# Variants of a minibinder against a SUF system NifU family protein

The binder covered a surface of short helical stretches and loops, where aliphatic side chains lay among charged residues and accessible backbone groups. This surface belonged to a SUF system NifU family Fe-S cluster assembly protein from Verrucomicrobiota, possibly represented here by a single domain.

Target sequence: MDDLSDLYQEIILAHNKRPRNSEPLDPCTCSADGSNPLCGDKLTVYVRKSDNTLDEVACETDGCAISRASGSIMTTMVSGKEIKEVQTLIDETKTLLTGDDEPEVDLVEQGDMAALIGVRKFPARIKCATLAWHALEAAINGDDSTTTE

Starting minibinder, 74 residues: GREEKKEEMKRVARRYKEKYKHDMKPYLDRILELIEEGSEEAYEEIEEILKKMHERGAILASYLLKKILEEVLQ

Co-folded model of the target and the binder:
Amino acid sequence: MDDLSDLYQEIILAHNKRPRNSEPLDPCTCSADGSNPLCGDKLTVYVRKSDNTLDEVACETDGCAISRASGSIMTTMVSGKEIKEVQTLIDETKTLLTGDDEPEVDLVEQGDMAALIGVRKFPARIKCATLAWHALEAAINGDDSTTTE
Amino acid sequence: GREEKKEEMKRVARRYKEKYKHDMKPYLDRILELIEEGSEEAYEEIEEILKKMHERGAILASYLLKKILEEVLQ
């Protein structure tokens, strides 16, 4: 159905026009930089957490439309969740965007990230789509940065 | 039929409520209440809530629920 393709483009555009949670958190508990030097993408993930919960997550991006949309979407999916649940979501999203199998797409489970599934066809775009998720993982693990290279 | 589409809408809203934590939970709880009420005013309020969800970054959720609502309102 080509209507989903049009919807996916609209989702990417909307998250680029009005990125969610795109300003640094102050104060934050942890943060990490992410870079993809092949595409020139740079971003920073800021996390404010309490106990084992990610209370707020922000992602400030300077990069391509895919990395900006992925960062915006990521923040909406992970804010307010327990860290264990977020770790599962990170792993599931990375598998979705990088896996060799043709996944069955569940629009509810994937949310707006479904709009980015098409990056699987373009290996350089996979790095754009996953960068925010790697930076989130780095921040949670206490690392200062991550890079695709 | 209409009742089947209302049940489908409730299933989708409940799944999104489980997927989205506190940001969307109040909106989705209210949508579930309004589907049970089933009045014209209730459906108008659902459309306003879906617009708010879209503005807050739950774009696919708002789209899918709106498509089902359109089928209920036929």

Nothing was measured experimentally; all structures and outcomes came from computational prediction.

In the starting model, binder Arg15, Tyr16 and Lys19 in helix 1 met the target segment from Asp106 to Glu109. Binder Glu55 in helix 3 hydrogen-bonded through its backbone to target Arg20. Helix 4 placed Ile59, Leu60, Tyr63 and Leu64 against a patch including target Leu7, Ile11 and Leu107, while its backbone bonded to target Asp112. Each design was compared with its parent, the best sequence up to that point.

## 1. Lys21Pro

Lys21Pro, in the loop after helix 1, was predicted to be harmless. Lysine had only brushed the target around Ser79 and Gly80, whereas proline rested against both and against Thr76. The closer fit brought no advantage, and the parent was kept.

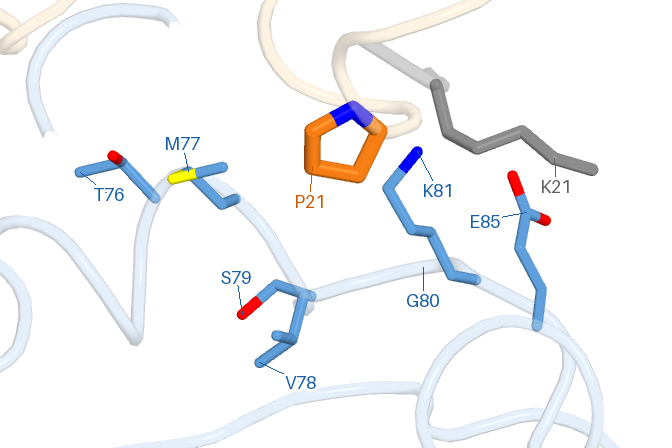
Lys21Pro, with the old side chain in gray, the new one in orange, and target residues including Thr76, Ser79 and Gly80 in blue. The close-ups each come from a single predicted structure, whose polar contacts are dashed; a bond that most other predictions lack is treated as absent in the text.

## 2. Tyr20Trp

Predicted affinity was essentially unchanged by Tyr20Trp in the same loop. Tyrosine had grazed target Thr76, Lys81, Gly111 and Asp112, and tryptophan grazed only Asp112. Neither ring packed firmly, and tyrosine stayed.

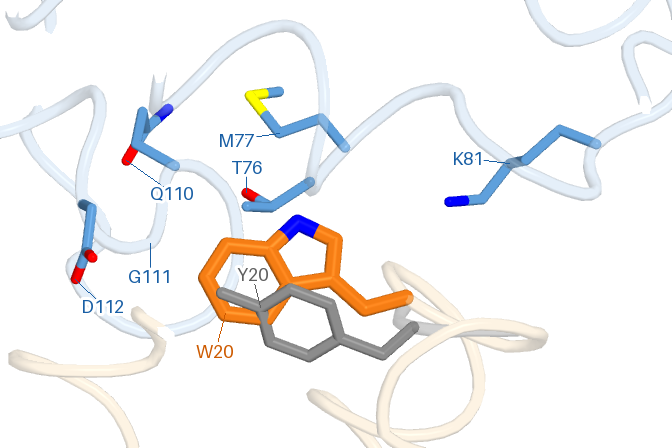
Tyr20Trp beside target Thr76, Lys81, Gly111 and Asp112.

## 3. Arg56Lys

The predicted effect of Arg56Lys, in helix 3, was neutral. The edit preserved both the positive charge and the marginal contact with target Arg20 and Thr76, and it was not retained.

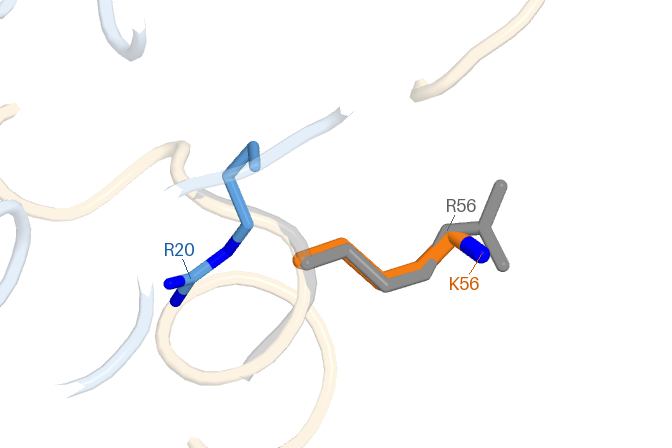
Arg56Lys near target Arg20.

## 4. Lys21Asp and Gly57Trp

Together, the loop edits Lys21Asp and Gly57Trp left predicted binding about the same. Aspartate scarcely reached target Thr76, while tryptophan lay against target Arg20, which glycine had only skimmed. Binder Tyr20 gained hydrogen bonds to the target backbone, but Ile59 and Leu60 lost theirs to target Asp112. These changes may have offset one another, and the parent stood.

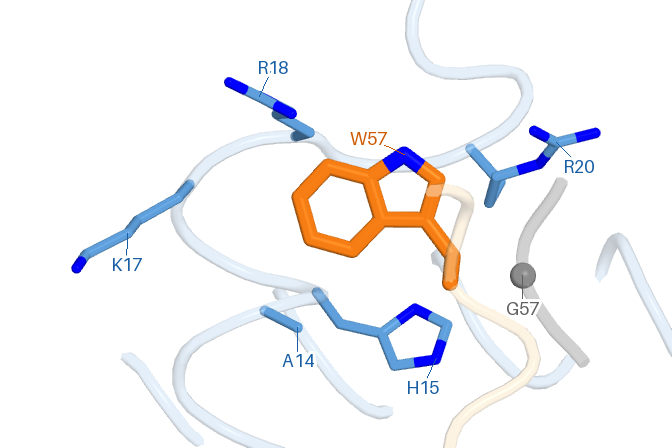
Gly57Trp with target Ala14, His15 and Arg20.

## 5. Ala58Arg

Ala58Arg, in the loop before helix 4, was predicted neither to stabilize nor to destabilize the complex. Alanine had made little contact, whereas arginine packed against target Thr76 and hydrogen-bonded to it. Binder Lys19, however, lost its backbone bond to target Lys81 and its salt bridge to Glu109. The edit was dropped.

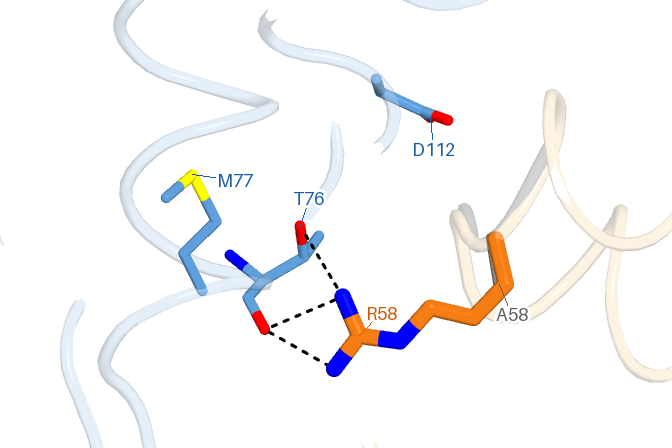
Ala58Arg among target Thr76, Met77 and Asp112.

## 6. Tyr20Gly

With Tyr20Gly, predicted binding was stronger, and this design became the parent. Glycine itself hardly met target Val108, but the binder shifted. Its Lys21 now lay against target Met77 and Glu109 and made a backbone bond to Lys81, while binder Tyr16 and Lys19 gave up hydrogen bonds. Replacing a loosely seated ring with a small, flexible residue probably let the loop settle differently.

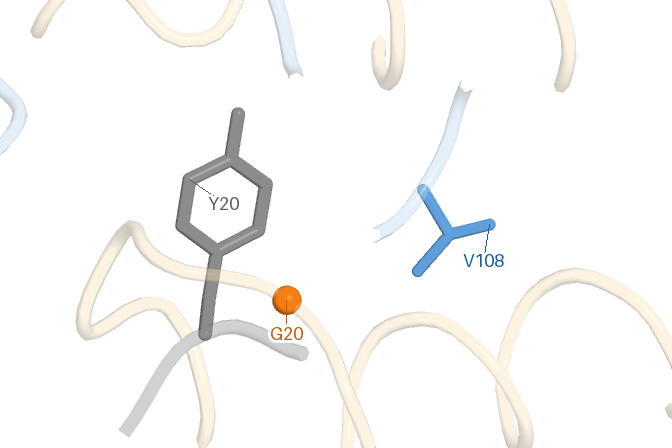
Tyr20Gly near target Val108, with the old binder laid onto the new pose.

## 7. His54Lys

His54Lys, in helix 3, had no clear effect on predicted affinity and was not kept. Both residues bonded to target Arg20 through the binder backbone, which may explain why the side chain could be exchanged.

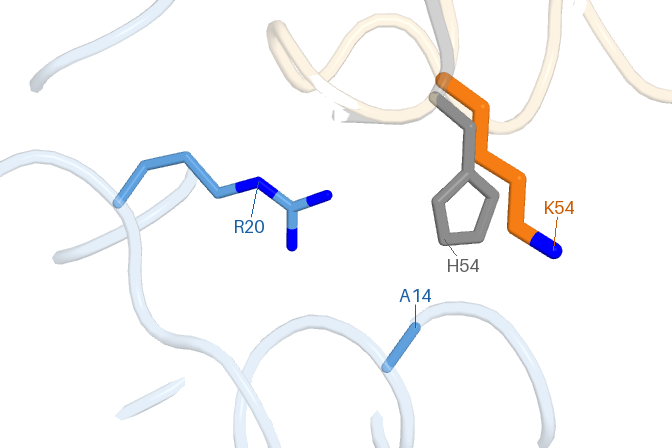
His54Lys beside target Ala14 and Arg20.

## 8. Ile59Leu

The helix 4 edit Ile59Leu was predicted to be harmless. Leucine, similar in size and hydrophobicity, preserved the packing against target His15 and the backbone bond to Asp112, and also reached Ala14. Isoleucine remained in the parent.

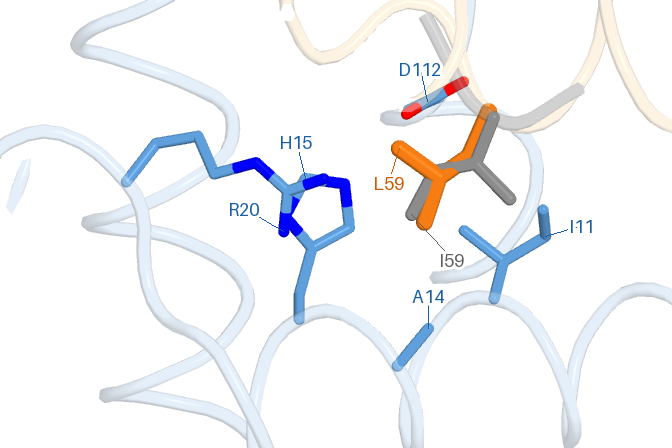
Ile59Leu with target Ile11, Ala14, His15 and Asp112.

## 9. Lys21Ala and Ile59Leu

Predicted affinity decreased when Lys21Ala accompanied Ile59Leu, and neither was retained. Alanine lost lysine's packing against target Met77, Leu89 and Glu109 and its backbone bond to Lys81. The binder shifted, with Leu59 meeting target Ile11 instead of His15. Since Ile59Leu alone had been neutral in this parent, shortening residue 21 was the likelier cause, by itself or in combination.

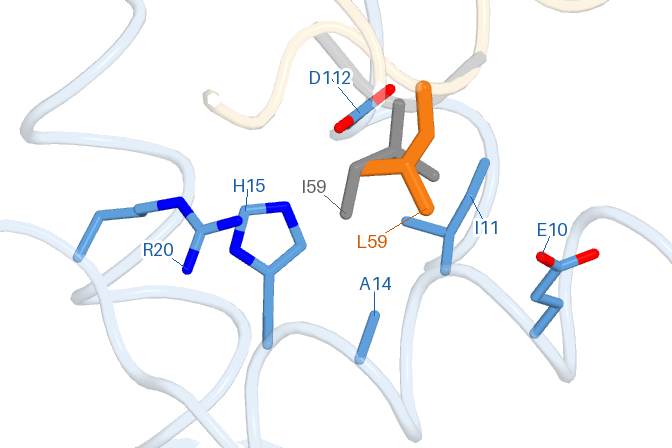
Ile59Leu among target Glu10, Ile11, His15 and Asp112.

## 10. Ile59Asn

Ile59Asn was predicted to destabilize the complex severely and was discarded. Isoleucine had packed against target His15, but the variant could not be placed reliably, so its contacts were unknown. Given the tolerance of leucine, this position appeared to need a hydrophobic side chain rather than a polar amide.

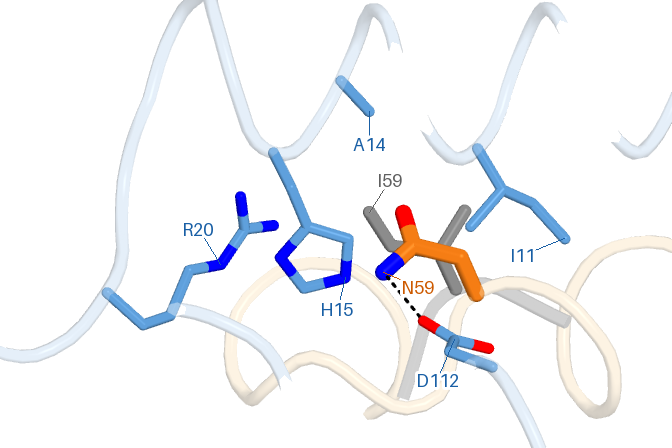
Ile59Asn with target Ile11, His15 and Asp112.

## 11. Asp23Phe

The predicted effect of Asp23Phe, in helix 2, was positive, and the edit was carried forward. Neither residue made consistent contact with the target, so direct interactions did not explain the result. Nearby, binder Lys19 gained a salt bridge to target Asp106, and binder Lys21 traded contacts with target Lys81 and Glu109 for Thr76, suggesting an indirect effect on the loop.

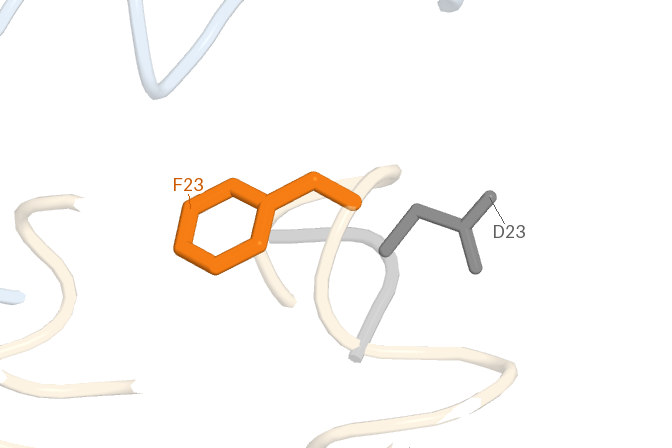
Asp23Phe, with no target residue close enough to be drawn.

## 12. Lys21Pro

Applied to the current parent, Lys21Pro was predicted to stabilize the complex and was adopted. Proline kept the packing against target Thr76 but gave up lysine's hydrogen bond there, its contact with Met77 and its salt bridge to Asp112. Binder Lys19 regained its backbone bond to target Lys81, and binder Leu64 met target Leu107. Because the same edit had been neutral in design 1, its value apparently depended on binder Gly20, Phe23 or both.

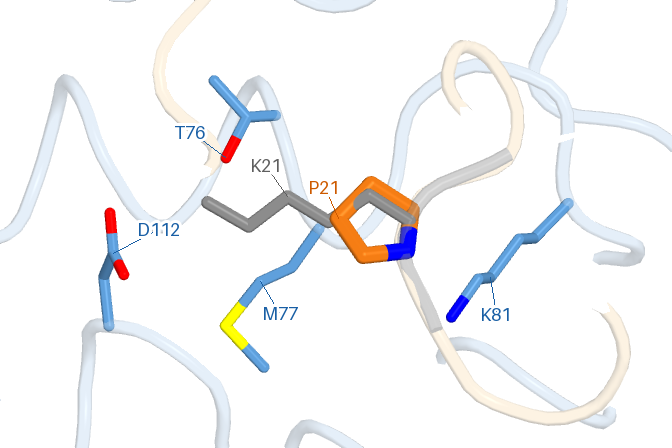
Lys21Pro beside target Thr76, Met77, Lys81 and Asp112.

## 13. Phe23Gln

Predicted binding was weaker after Phe23Gln, so phenylalanine stayed. The ring had only brushed target Thr76, and glutamine did no more at Ser79, leaving the contacts uninformative. Phenylalanine's advantage over both aspartate and glutamine suggested that hydrophobic bulk supported the binder's local structure.

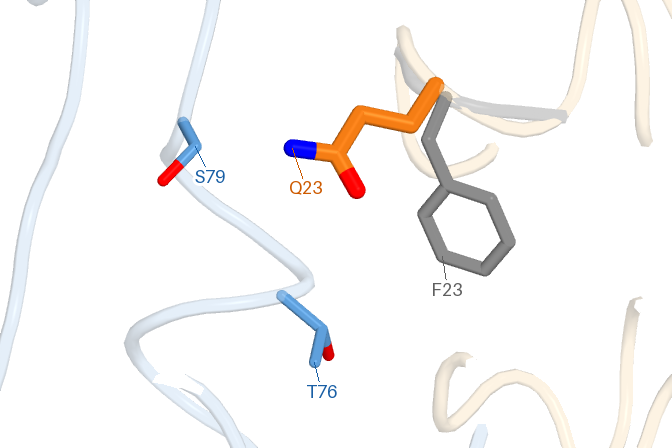
Phe23Gln near target Thr76 and Ser79.

## 14. His54Gln and Ala58Arg

The pairing of His54Gln with Ala58Arg was predicted to be very harmful and was set aside. Glutamine preserved the backbone bond to target Arg20, and arginine added a bond to the backbone of target Thr76. However, binder Gly20 lost its backbone bond to target Lys81, and binder Leu64 left target Leu107. Arginine may have disturbed the neighbouring interface, but neither edit was tested alone in this parent.

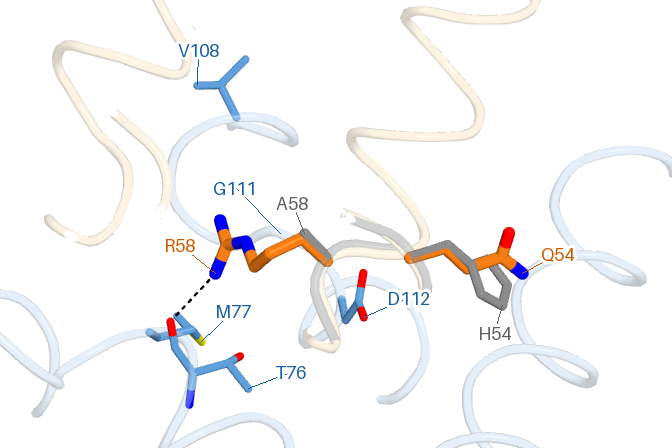
Ala58Arg and His54Gln with target Thr76, Met77 and Asp112.

## 15. Gly57Gln

Gly57Gln had a negative predicted effect, and glycine was kept. Where glycine had made only glancing contact, glutamine packed against target Ala14, His15 and Arg20 and bonded to the backbone of Ala14 and Arg18. Binder His54 and Glu55 meanwhile lost their backbone bonds to target Arg20. That loss seemed a better explanation than size alone, since tryptophan had been tolerated here alongside Lys21Asp in an earlier parent.

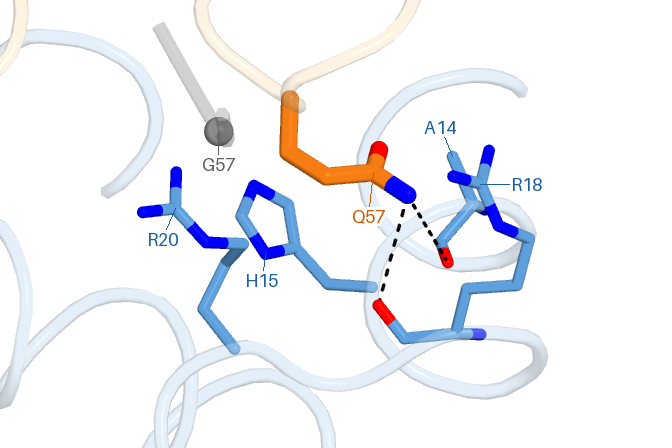
Gly57Gln among target Ala14, His15, Arg18 and Arg20.

## 16. Pro21Ala

Predicted affinity held steady with Pro21Ala, although proline's packing against target Thr76 dwindled to a light touch. The ring therefore seemed dispensable in this parent, and the contrast with design 9 again pointed to context. Proline was retained.

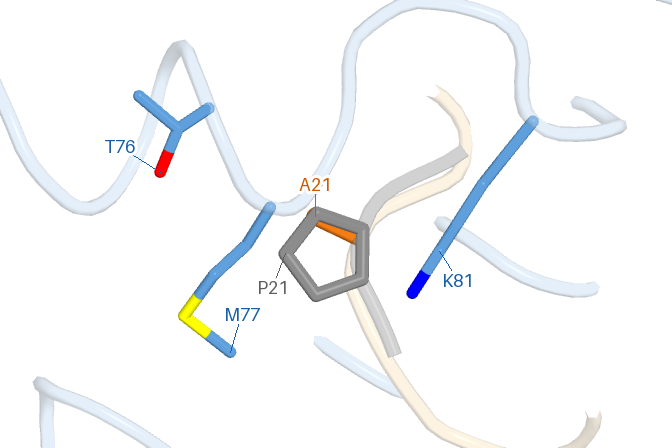
Pro21Ala beside target Thr76, Met77 and Lys81.

## 17. Val12Leu and Arg15Ala

Val12Leu and Arg15Ala, both in helix 1, were jointly predicted to be helpful and entered the parent. Leucine just reached target Val108, whereas valine had made no lasting contact. Alanine still rested on Val108 but lost arginine's salt bridge to target Asp106, which paired with binder Lys19 instead. A more aliphatic face may have suited the target valine, although neither edit could be credited separately.

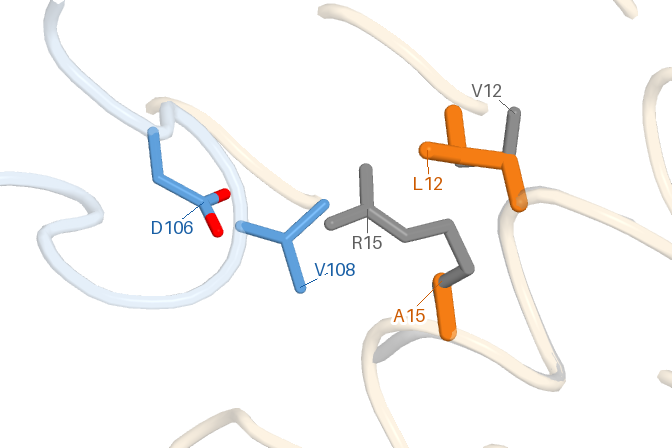
Arg15Ala and Val12Leu with target Asp106 and Val108.

## 18. Gly20Gln

Gly20Gln sharply decreased predicted affinity and was rejected. Glycine's backbone bond to target Lys81 gave way to a bond from glutamine to the backbone of target Val108, and binder Lys19 switched its salt bridge from target Asp106 to Glu109. Together with the tyrosine and tryptophan results, this suggested that larger residues hindered the loop's favored arrangement.

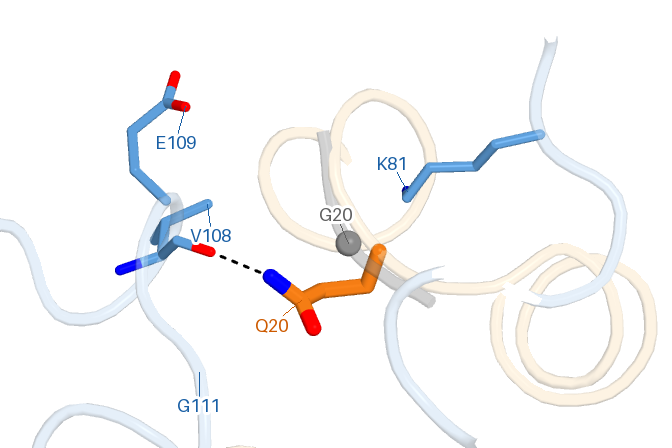
Gly20Gln among target Lys81, Val108, Glu109 and Gly111.

## The final design and the target's preferences

Design 17 was the best overall, with much stronger predicted binding than the start and a confidently modelled interface. It carried Val12Leu, Arg15Ala, Tyr20Gly, Lys21Pro and Asp23Phe.

Final sequence: GREEKKEEMKRLARAYKEKGPHFMKPYLDRILELIEEGSEEAYEEIEEILKKMHERGAILASYLLKKILEEVLQ

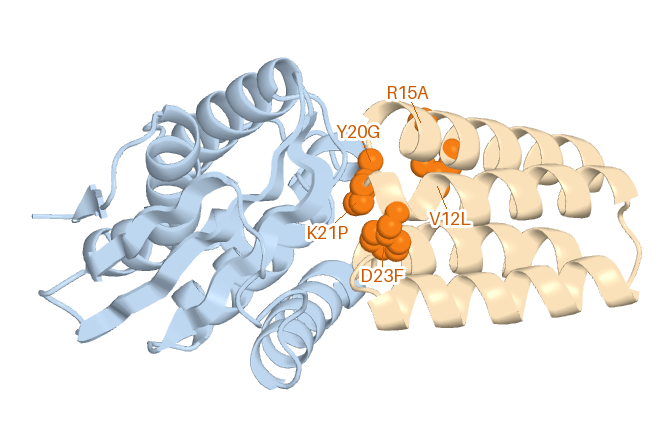
The final complex, with the target in pale blue, the binder in pale orange, and side chains differing from the start as orange spheres.

The predictions favored hydrophobic packing supported by backbone hydrogen bonds. In helix 1, binder Ala15 and Tyr16 covered target Val108, while the positive charge of binder Lys19 paired with target Asp106. In helix 4, binder Ile59, Leu60 and Tyr63 met target Ile11, Leu107 and Leu7, respectively. The binder backbone engaged target Lys81 at positions 19 and 20, Arg20 at position 55, and Asp112 at positions 59 and 60. Binder positions 16, 19, 55, 60 and 63 were never varied, so their roles rested on modelled contacts alone.

Among the edited binder positions, the predictions favored glycine at 20, isoleucine or leucine at 59, phenylalanine at 23, and leucine at 12 combined with alanine at 15. Once Gly20 and Phe23 were present, either proline or alanine served at 21. They disfavored larger residues at 20, the polar residues tried at 23 and 59, glutamine at 57, and Gln54 combined with Arg58. New side-chain contacts gave no predicted benefit in the designs where edits at 57 or 58 cost existing backbone bonds to target Arg20, Lys81 or Asp112.